# Nanobody substitutions against UPF0102 protein KDB80_03200

The target is UPF0102 protein KDB80_03200 from a Planctomycetota bacterium.

Target sequence: MTPPPRRAKAPRSELGAAGEELAATRLRASGYRIVARNLRTRIAEIDILARRRRLWVAVEVKTRRGPVAPERTVDPRQLERLADALRALAPSLAPRPRSLRVDVVAITVPVPDSDPELWHFPGDAFPPDG

Starting nanobody, numbered sequentially: QVQLQESGGGLVQAGGSLRLSCAASERTFRLYGVGWFRQGPGKEREFAAAIDSDDGITYYADSVKGRFTISRDNDKNTVYLQMNSLKPDDTAVYYCAANRGYSWNGPYKPDRYEYWGQGTQVTVSS

Predicted complex (target, then binder):
Amino acid sequence: MTPPPRRAKAPRSELGAAGEELAATRLRASGYRIVARNLRTRIAEIDILARRRRLWVAVEVKTRRGPVAPERTVDPRQLERLADALRALAPSLAPRPRSLRVDVVAITVPVPDSDPELWHFPGDAFPPDG
Amino acid sequence: QVQLQESGGGLVQAGGSLRLSCAASERTFRLYGVGWFRQGPGKEREFAAAIDSDDGITYYADSVKGRFTISRDNDKNTVYLQMNSLKPDDTAVYYCAANRGYSWNGPYKPDRYEYWGQGTQVTVSS
């Protein structure tokens, strides 16, 4: 008997929603197709599901205020849950994945009224069947 | 903690070529954005070239565009800067710099990079 997976994150702030939009825009500019956003799976919610050819990427978007180093605040267990969710999703994806990846996009607004700073942290790619 | 070691500098005549190498101690170096910066005598450190970790997109300062080529060999944990058609104004200490993530605002400022090599001298004689 398995407890139900944790499904939902806390409600997204206006800053977080704006950050997700900006991340999606920049991923498209980098050649990714955005396949889904805020995709719920049994294992985790994927902020952005993106694809470039046969590479499929689950993207976690983190938004921070202030001049804080952003990538070190991402829980490694959350990244593992995203990897597991992406593996579970892979058999249903078209075109068939050749590789999977979990990325972080971190967005900071270091001072009020400043332009956002956007950082992309690609993960290691891994095979869809494990 | 990533340690970066530059090599390949030296003395070359104007019009000549050099290839700089930046070797890293980190096994996951392929996940790092890498930049080359240079500092000429009495000048501030300036951006020369960068390569990101995602799809190998490259960036160049206007002063080196068409003459310098950055590339990476992930199997060797090494990034290269091929410098052709060298001019005396290219004389500088060249620094390799790296950061685990990559800034989408651009790779141009030194504060985008956490790790730095010791530098390698390039001298271009007339």

All structures and binding effects here are predictions from computer models, not measurements.

## Contacts around the target's Trp119 and His120

Trial 1 makes S103E in the binder's CDR3, where Ser103 rests against the target's Trp119. Predicted affinity is essentially unchanged, and the starting design remains the incumbent. Glu103 keeps the Trp119 contact but brings a negative charge close to the target's Glu117, while binder Asn105 loses its Glu117 contact and its hydrogen bond to Leu118. The position seems to tolerate the change without profiting from it.

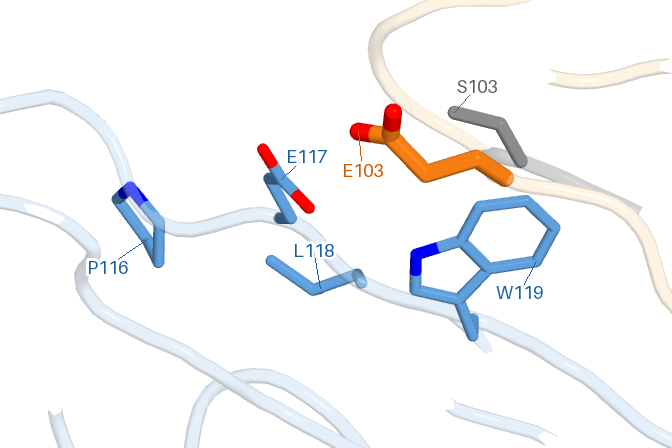
S103E beside target Glu117 and Trp119, with the old side chain gray, the new one orange and target residues blue. Each close-up shows one of several predicted models, with close polar atoms joined by dashes; a bond that most other predictions lack is treated as absent in the text.

Trial 2 tests S53W in CDR2, replacing a serine that only grazes target Pro122. The substitution is predicted to be very harmful and is dropped. No reliable binding pose emerges, so crowding by the large indole ring is only a possible explanation.

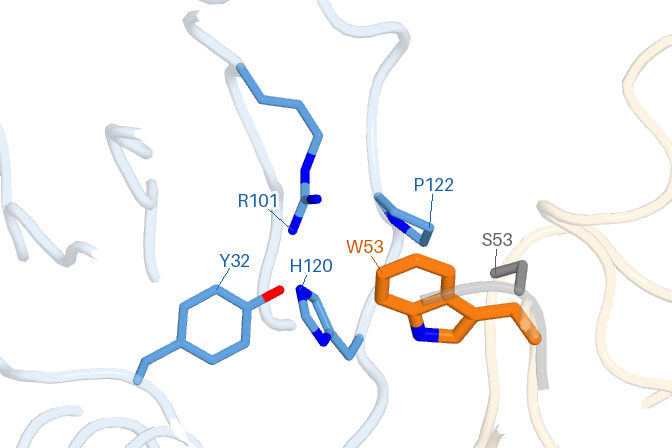
S53W near target His120 and Pro122.

Trial 3 introduces N99L in CDR3, where Asn99 brushes target Trp119. Predicted affinity decreases sharply, and the incumbent stands. The complex cannot be modelled with confidence. So slight a contact hardly explains the loss; the asparagine may instead help shape the loop.

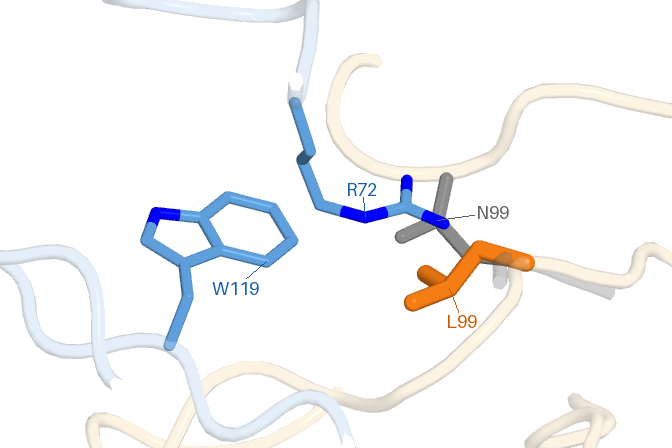
N99L near target Arg72 and Trp119.

Trial 4 makes Y102F in CDR3, where Tyr102 forms a backbone-to-backbone hydrogen bond with target His120. Predicted affinity increases, and this variant becomes the incumbent. Phe102 keeps that bond, and the changes appear elsewhere in the binder. Asp52 gains a hydrogen bond to His120, Ile57 meets Ser30 and Asn105 packs against Leu118, while Asp54 loses its Arg101 salt bridge and its packing on Tyr32 and His120. Removing the hydroxyl may let CDR2 settle differently in this sequence.

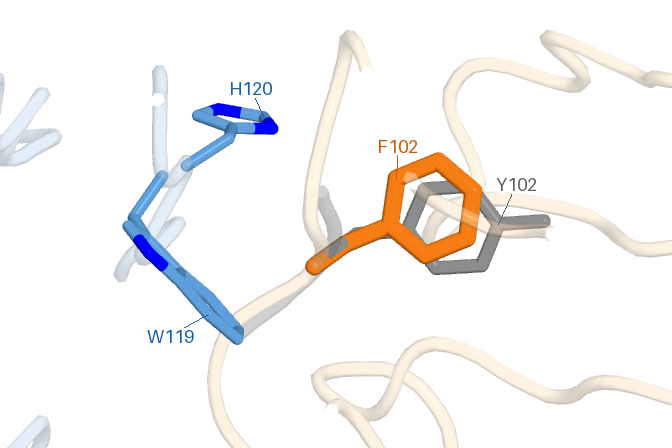
Y102F beside target Trp119 and His120.

## The loop at the target's Pro122 to Asp124

Trial 5 combines L31I, N99Y and E114Q. Leu31 in CDR1 lies against target Asp124, Asn99 skims Trp119, and Glu114 in CDR3 has no stable partner. The set is predicted to impair binding severely and is discarded. No dependable pose results. Replacing Asn99 is suspect given trial 3, but the three effects cannot be separated.

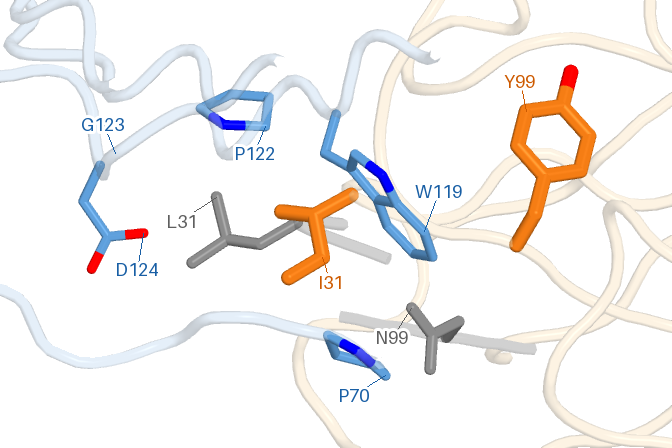
L31I and N99Y with target Trp119, Pro122 and Asp124.

Trial 6 pairs L31F with R100K. Leu31 contacts target Asp124, and Arg100 in CDR3 donates a hydrogen bond to the backbone of Pro122. Predicted affinity is lower, so neither is kept. Phe31 still touches Asp124, but Lys100 lies against Glu71 without the Pro122 bond. Lysine preserves the charge but perhaps lacks the reach and geometry of arginine's guanidinium group.

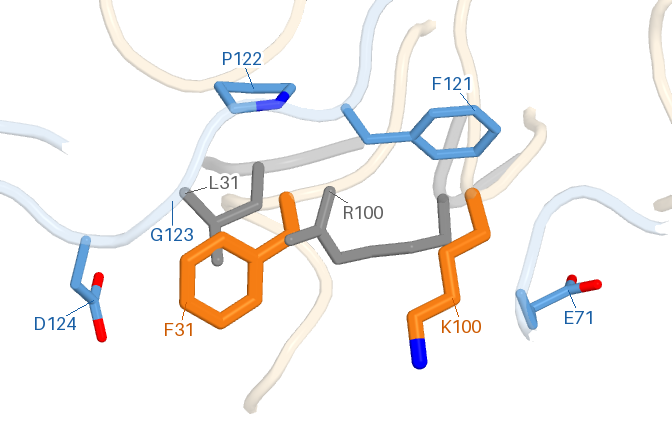
L31F and R100K with target Glu71, Pro122 and Asp124.

## CDR2 and the target's basic patch

Trial 7 makes D52H and D55S. The binder's Asp52 hydrogen-bonds to target His120, while Asp55 hydrogen-bonds to Tyr32 and forms a salt bridge with Arg101. The pair is far inferior by the score and is rejected. The model finds no convincing pose. Removing two acidic groups plausibly weakens attraction to this arginine-bearing surface, though histidine's size could also matter.

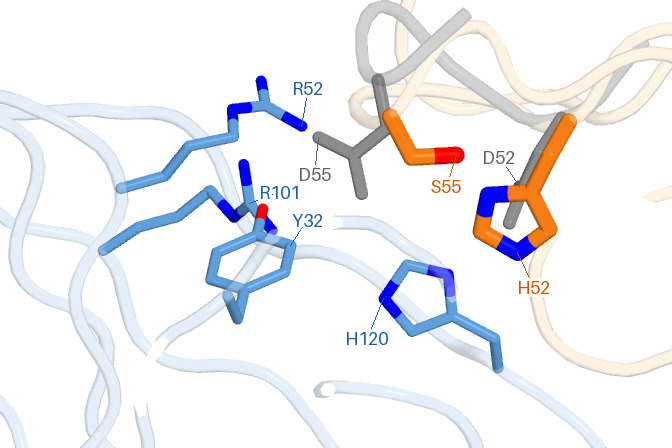
D52H and D55S, overlaid on the earlier design's pose, with target Tyr32, Arg52, Arg101 and His120.

Trial 8 changes the same His120-contacting aspartate alone, with D52K. Predicted affinity decreases steeply, leaving the incumbent in place. Again the pose is uncertain. A long, positive side chain probably fits poorly beside His120 and near the target's arginines.

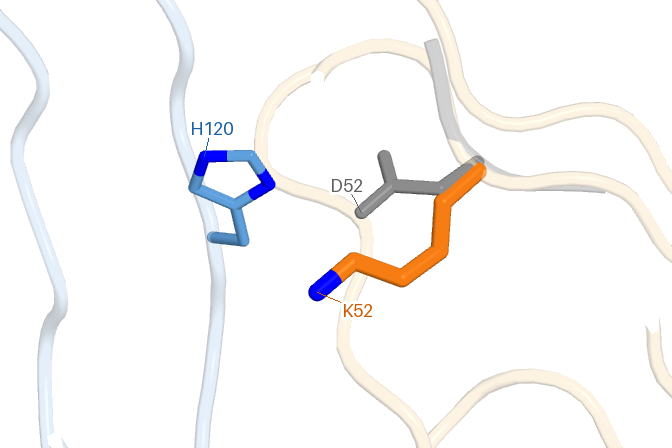
D52K, overlaid on the earlier design's pose, with target His120.

## CDR3 along the target's Glu117 to Pro122

Trial 9 introduces G106S and K109R, at two CDR3 positions with no persistent target contact. Together they are predicted to be helpful, and both enter the incumbent. Ser106 still has no steady partner, and Arg109 only just reaches target Glu117. These contacts explain little, although serine might stiffen the loop and arginine might improve electrostatic attraction.

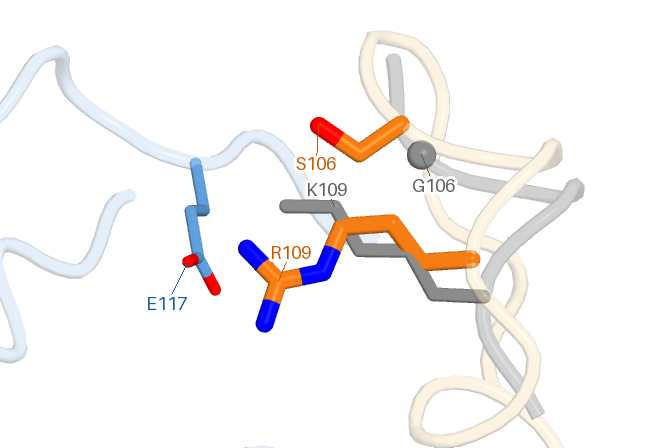
G106S and K109R near target Glu117.

Trial 10 combines I57T, S103Y and W104N. Ile57 touches target Ser30, and Ser103 touches Trp119. Trp104 nestles among Arg26, Leu27, Val105, Leu118 and His120, and pairs its backbone with Leu118. Predicted affinity is much lower, and the variant is set aside. No credible pose is found. The likeliest cause is that a small, polar asparagine cannot fill tryptophan's largely hydrophobic pocket, though the other substitutions may contribute.

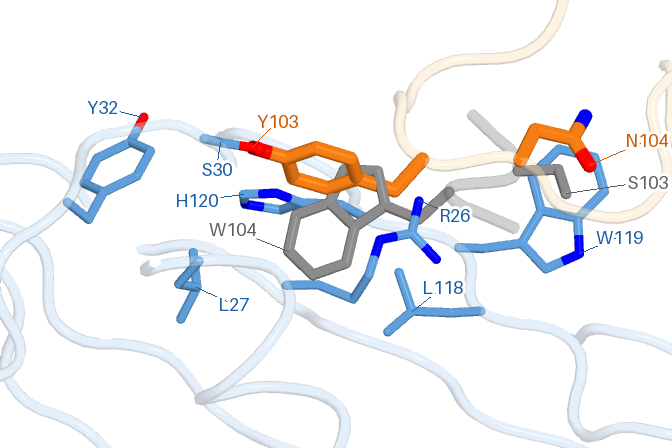
S103Y and W104N with target Arg26, Leu27, Leu118, Trp119 and His120.

Trial 11 makes S53A, F102V and R112N. Ser53 contacts target Pro122, and Phe102 bonds to the His120 backbone. Arg112 in CDR3 forms a salt bridge with Glu117 and leans on Trp119. The combination is predicted to impair binding and is not retained. Ala53 and Val102 preserve the old contacts, and Asn112 still meets Trp119, but the salt bridge disappears, as does binder Asn105's packing on Leu118. Losing the aromatic ring at 102 may matter, but no single substitution can be blamed.

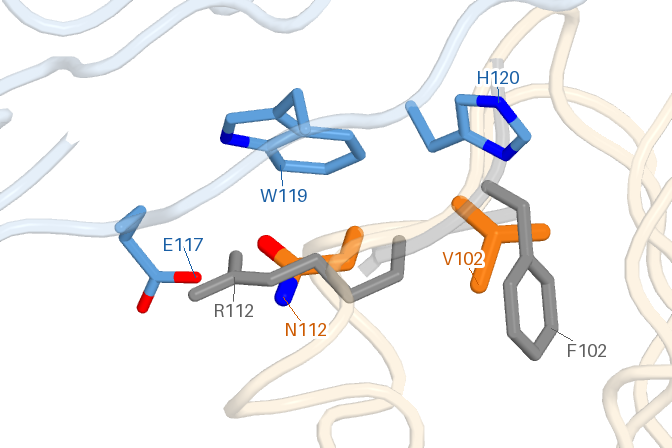
F102V and R112N with target Glu117, Trp119 and His120.

Trial 12 tests G101F with S103A. Gly101 lightly touches target Trp119, His120 and Phe121, and Ser103 sits against Trp119. The pair is predicted to be harmless but no real gain, so the incumbent stays. Phe101 spreads across Pro70, Glu71, Val74, Trp119 and Phe121, Ala103 keeps its Trp119 contact, and binder Arg100 now meets Phe121. The added packing may be offset by the loss of glycine's backbone freedom.

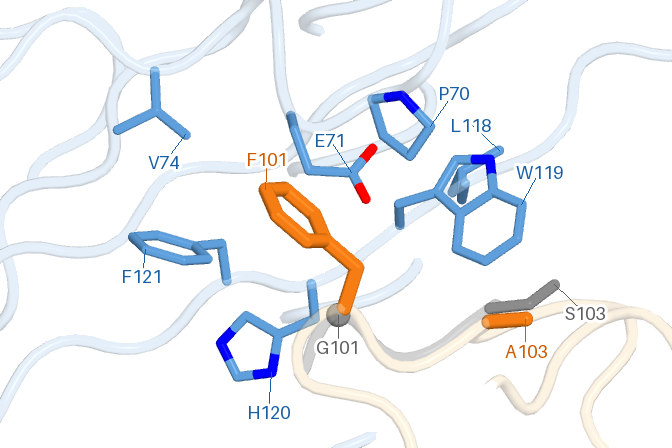
G101F and S103A with target Pro70, Glu71, Val74, Trp119 and Phe121.

Trial 13 combines D52N, F102Y and R112N. Asp52 and the Phe102 backbone both hydrogen-bond to target His120, while Arg112 engages Glu117 and Trp119. Predicted affinity is higher, and all three pass into the incumbent. Asn52 lets go of His120, whereas Tyr102 adds a hydrogen bond to it and packs against both His120 and Pro122. Binder Asp54 also settles against those two residues, Asp55 bonds to Ser30 as Ile57 leaves it, and Asn112 retains only Trp119.

Tyrosine seems to take over the role of Asp52, which would explain why the preferred ring differs from trial 4, although no substitution is isolated here. The Arg112 salt bridge, also lost in trial 11, appears dispensable in this setting.

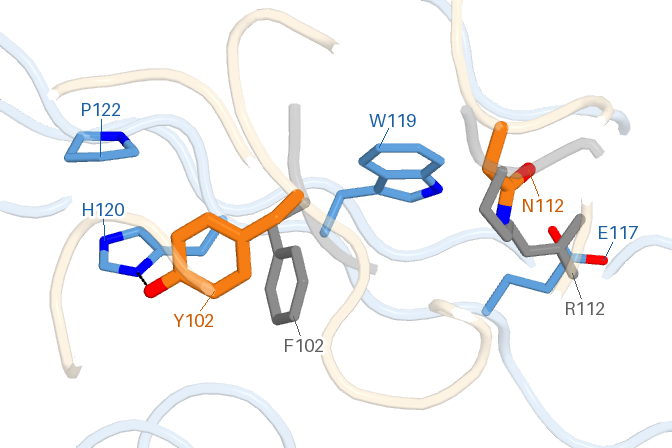
F102Y and R112N with target Glu117, Trp119, His120 and Pro122.

## Where the loops meet around the target's Pro122

Trial 14 makes D54S and Y102R. Asp54 forms salt bridges with target Arg52 and Arg101, hydrogen-bonds to Tyr32 and, like Tyr102, packs against His120 and Pro122. The pair is predicted to be strongly harmful and is dropped. No trustworthy pose remains. Removing an acid and adding a base probably both work against this positively charged region.

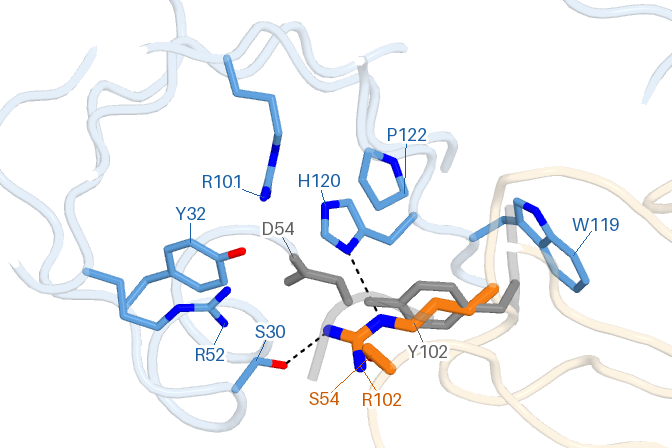
D54S and Y102R with target Tyr32, Arg52, Arg101, His120 and Pro122.

Trial 15 introduces R30K, R100G and Y102L. Arg30 in CDR1 pairs with target Asp124, Arg100 bonds to the Pro122 backbone, and Tyr102 holds His120 and Pro122. Predicted affinity decreases greatly, so the incumbent is unchanged. Lys30 keeps the salt bridge, but Gly100 merely brushes Phe121 and Leu102 retains only the backbone bond. Binder Asp54 and Asp55 also lose packing, while Ile57 regains Ser30. The missing side-chain interactions at 100 and 102 are the probable cost.

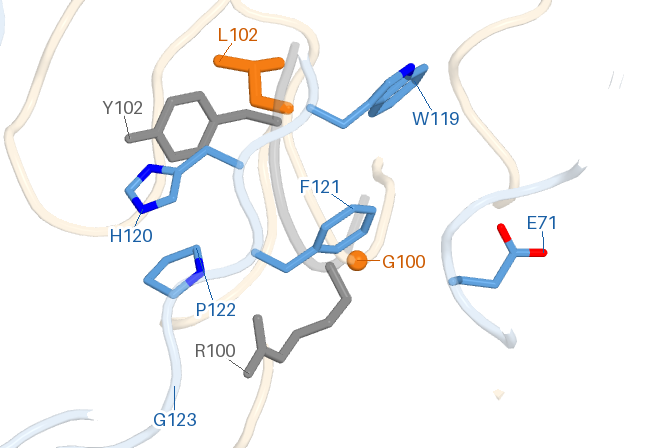
R100G and Y102L with target His120, Phe121 and Pro122.

Trial 16 combines S53Y, I57V and R100K. Ser53 and Ile57 make only glancing contact with target Pro122 and Ala29, respectively, while Arg100 bonds to Pro122. By the score, the variant is far inferior, and it is discarded. Tyr53 packs against His120 and Pro122 and hydrogen-bonds to His120, but binder Tyr102 loses its additional bond there. Val57 has no steady contact, Lys100 loses the Pro122 bond, and the Arg30 salt bridge to Asp124 breaks. The new ring may compete with established contacts, compounding the loss of arginine.

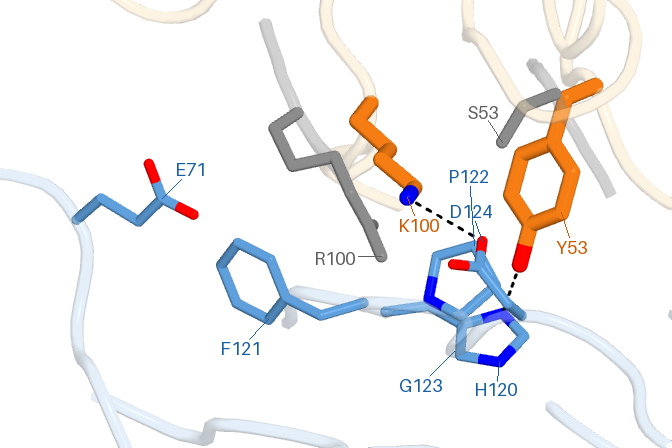
S53Y and R100K with target His120, Pro122 and Asp124.

## The pocket beside the target's Leu118

Trial 17 pairs S103I with W104T. Ser103 contacts target Trp119, and Trp104 occupies the pocket between the Arg26 helix and the Leu118 strand. Predicted affinity is far lower, and neither substitution is kept. Ile103 touches Glu117 and Trp119. Thr104 preserves the backbone pairing and hydrogen-bonds to Arg26, but no longer reaches Leu27, Val105, Trp119 or His120, and binder Asn105 loses its Leu118 packing. As in trial 10, an underfilled pocket is the likely problem, though position 103 also changes.

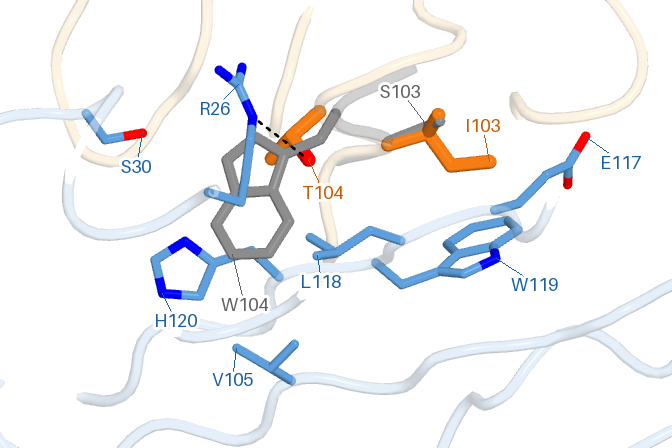
S103I and W104T with target Arg26, Val105, Leu118, Trp119 and His120.

## What the target wants from a binder

The best design comes from trial 13 and carries D52N, G106S, K109R and R112N, with tyrosine restored at 102. Its interface is modelled with confidence, and its predicted affinity is much higher than that of the starting design.

Final sequence: QVQLQESGGGLVQAGGSLRLSCAASERTFRLYGVGWFRQGPGKEREFAAAINSDDGITYYADSVKGRFTISRDNDKNTVYLQMNSLKPDDTAVYYCAANRGYSWNSPYRPDNYEYWGQGTQVTVSS

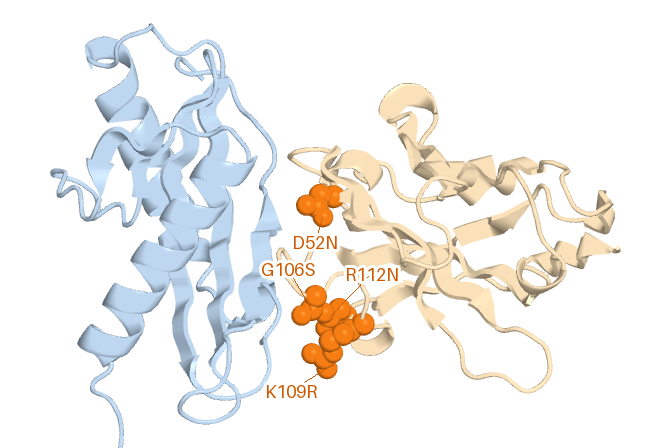
The final complex, with the target pale blue, the binder pale orange and side chains that differ from the start as orange spheres.

The predictions favor a CDR3 that pairs its backbone with the target's Leu118 and His120, with a large aromatic residue, Trp104, filling the neighboring pocket. Position 102 also does best with a ring: phenylalanine alongside binder Asp52, or tyrosine alongside Asn52 and Asn112. Arg100 supplies a hydrogen bond to the target's Pro122 that lysine does not reproduce.

Around this core, the models favor complementary charges. Binder Asp54 faces target Arg52 and Arg101, Arg30 pairs with Asp124, and Arg109 forms a salt bridge with Glu117 in the final design. Position 103 appears to accept alanine or glutamate without benefit.

The predictions argue against lysine at 52, large rings at 53, replacing Asn99, shrinking Trp104 and stripping acids from the CDR2 tip, though several of these warnings rest on combined substitutions. Extra contacts alone, as with Phe101, do not ensure higher predicted affinity.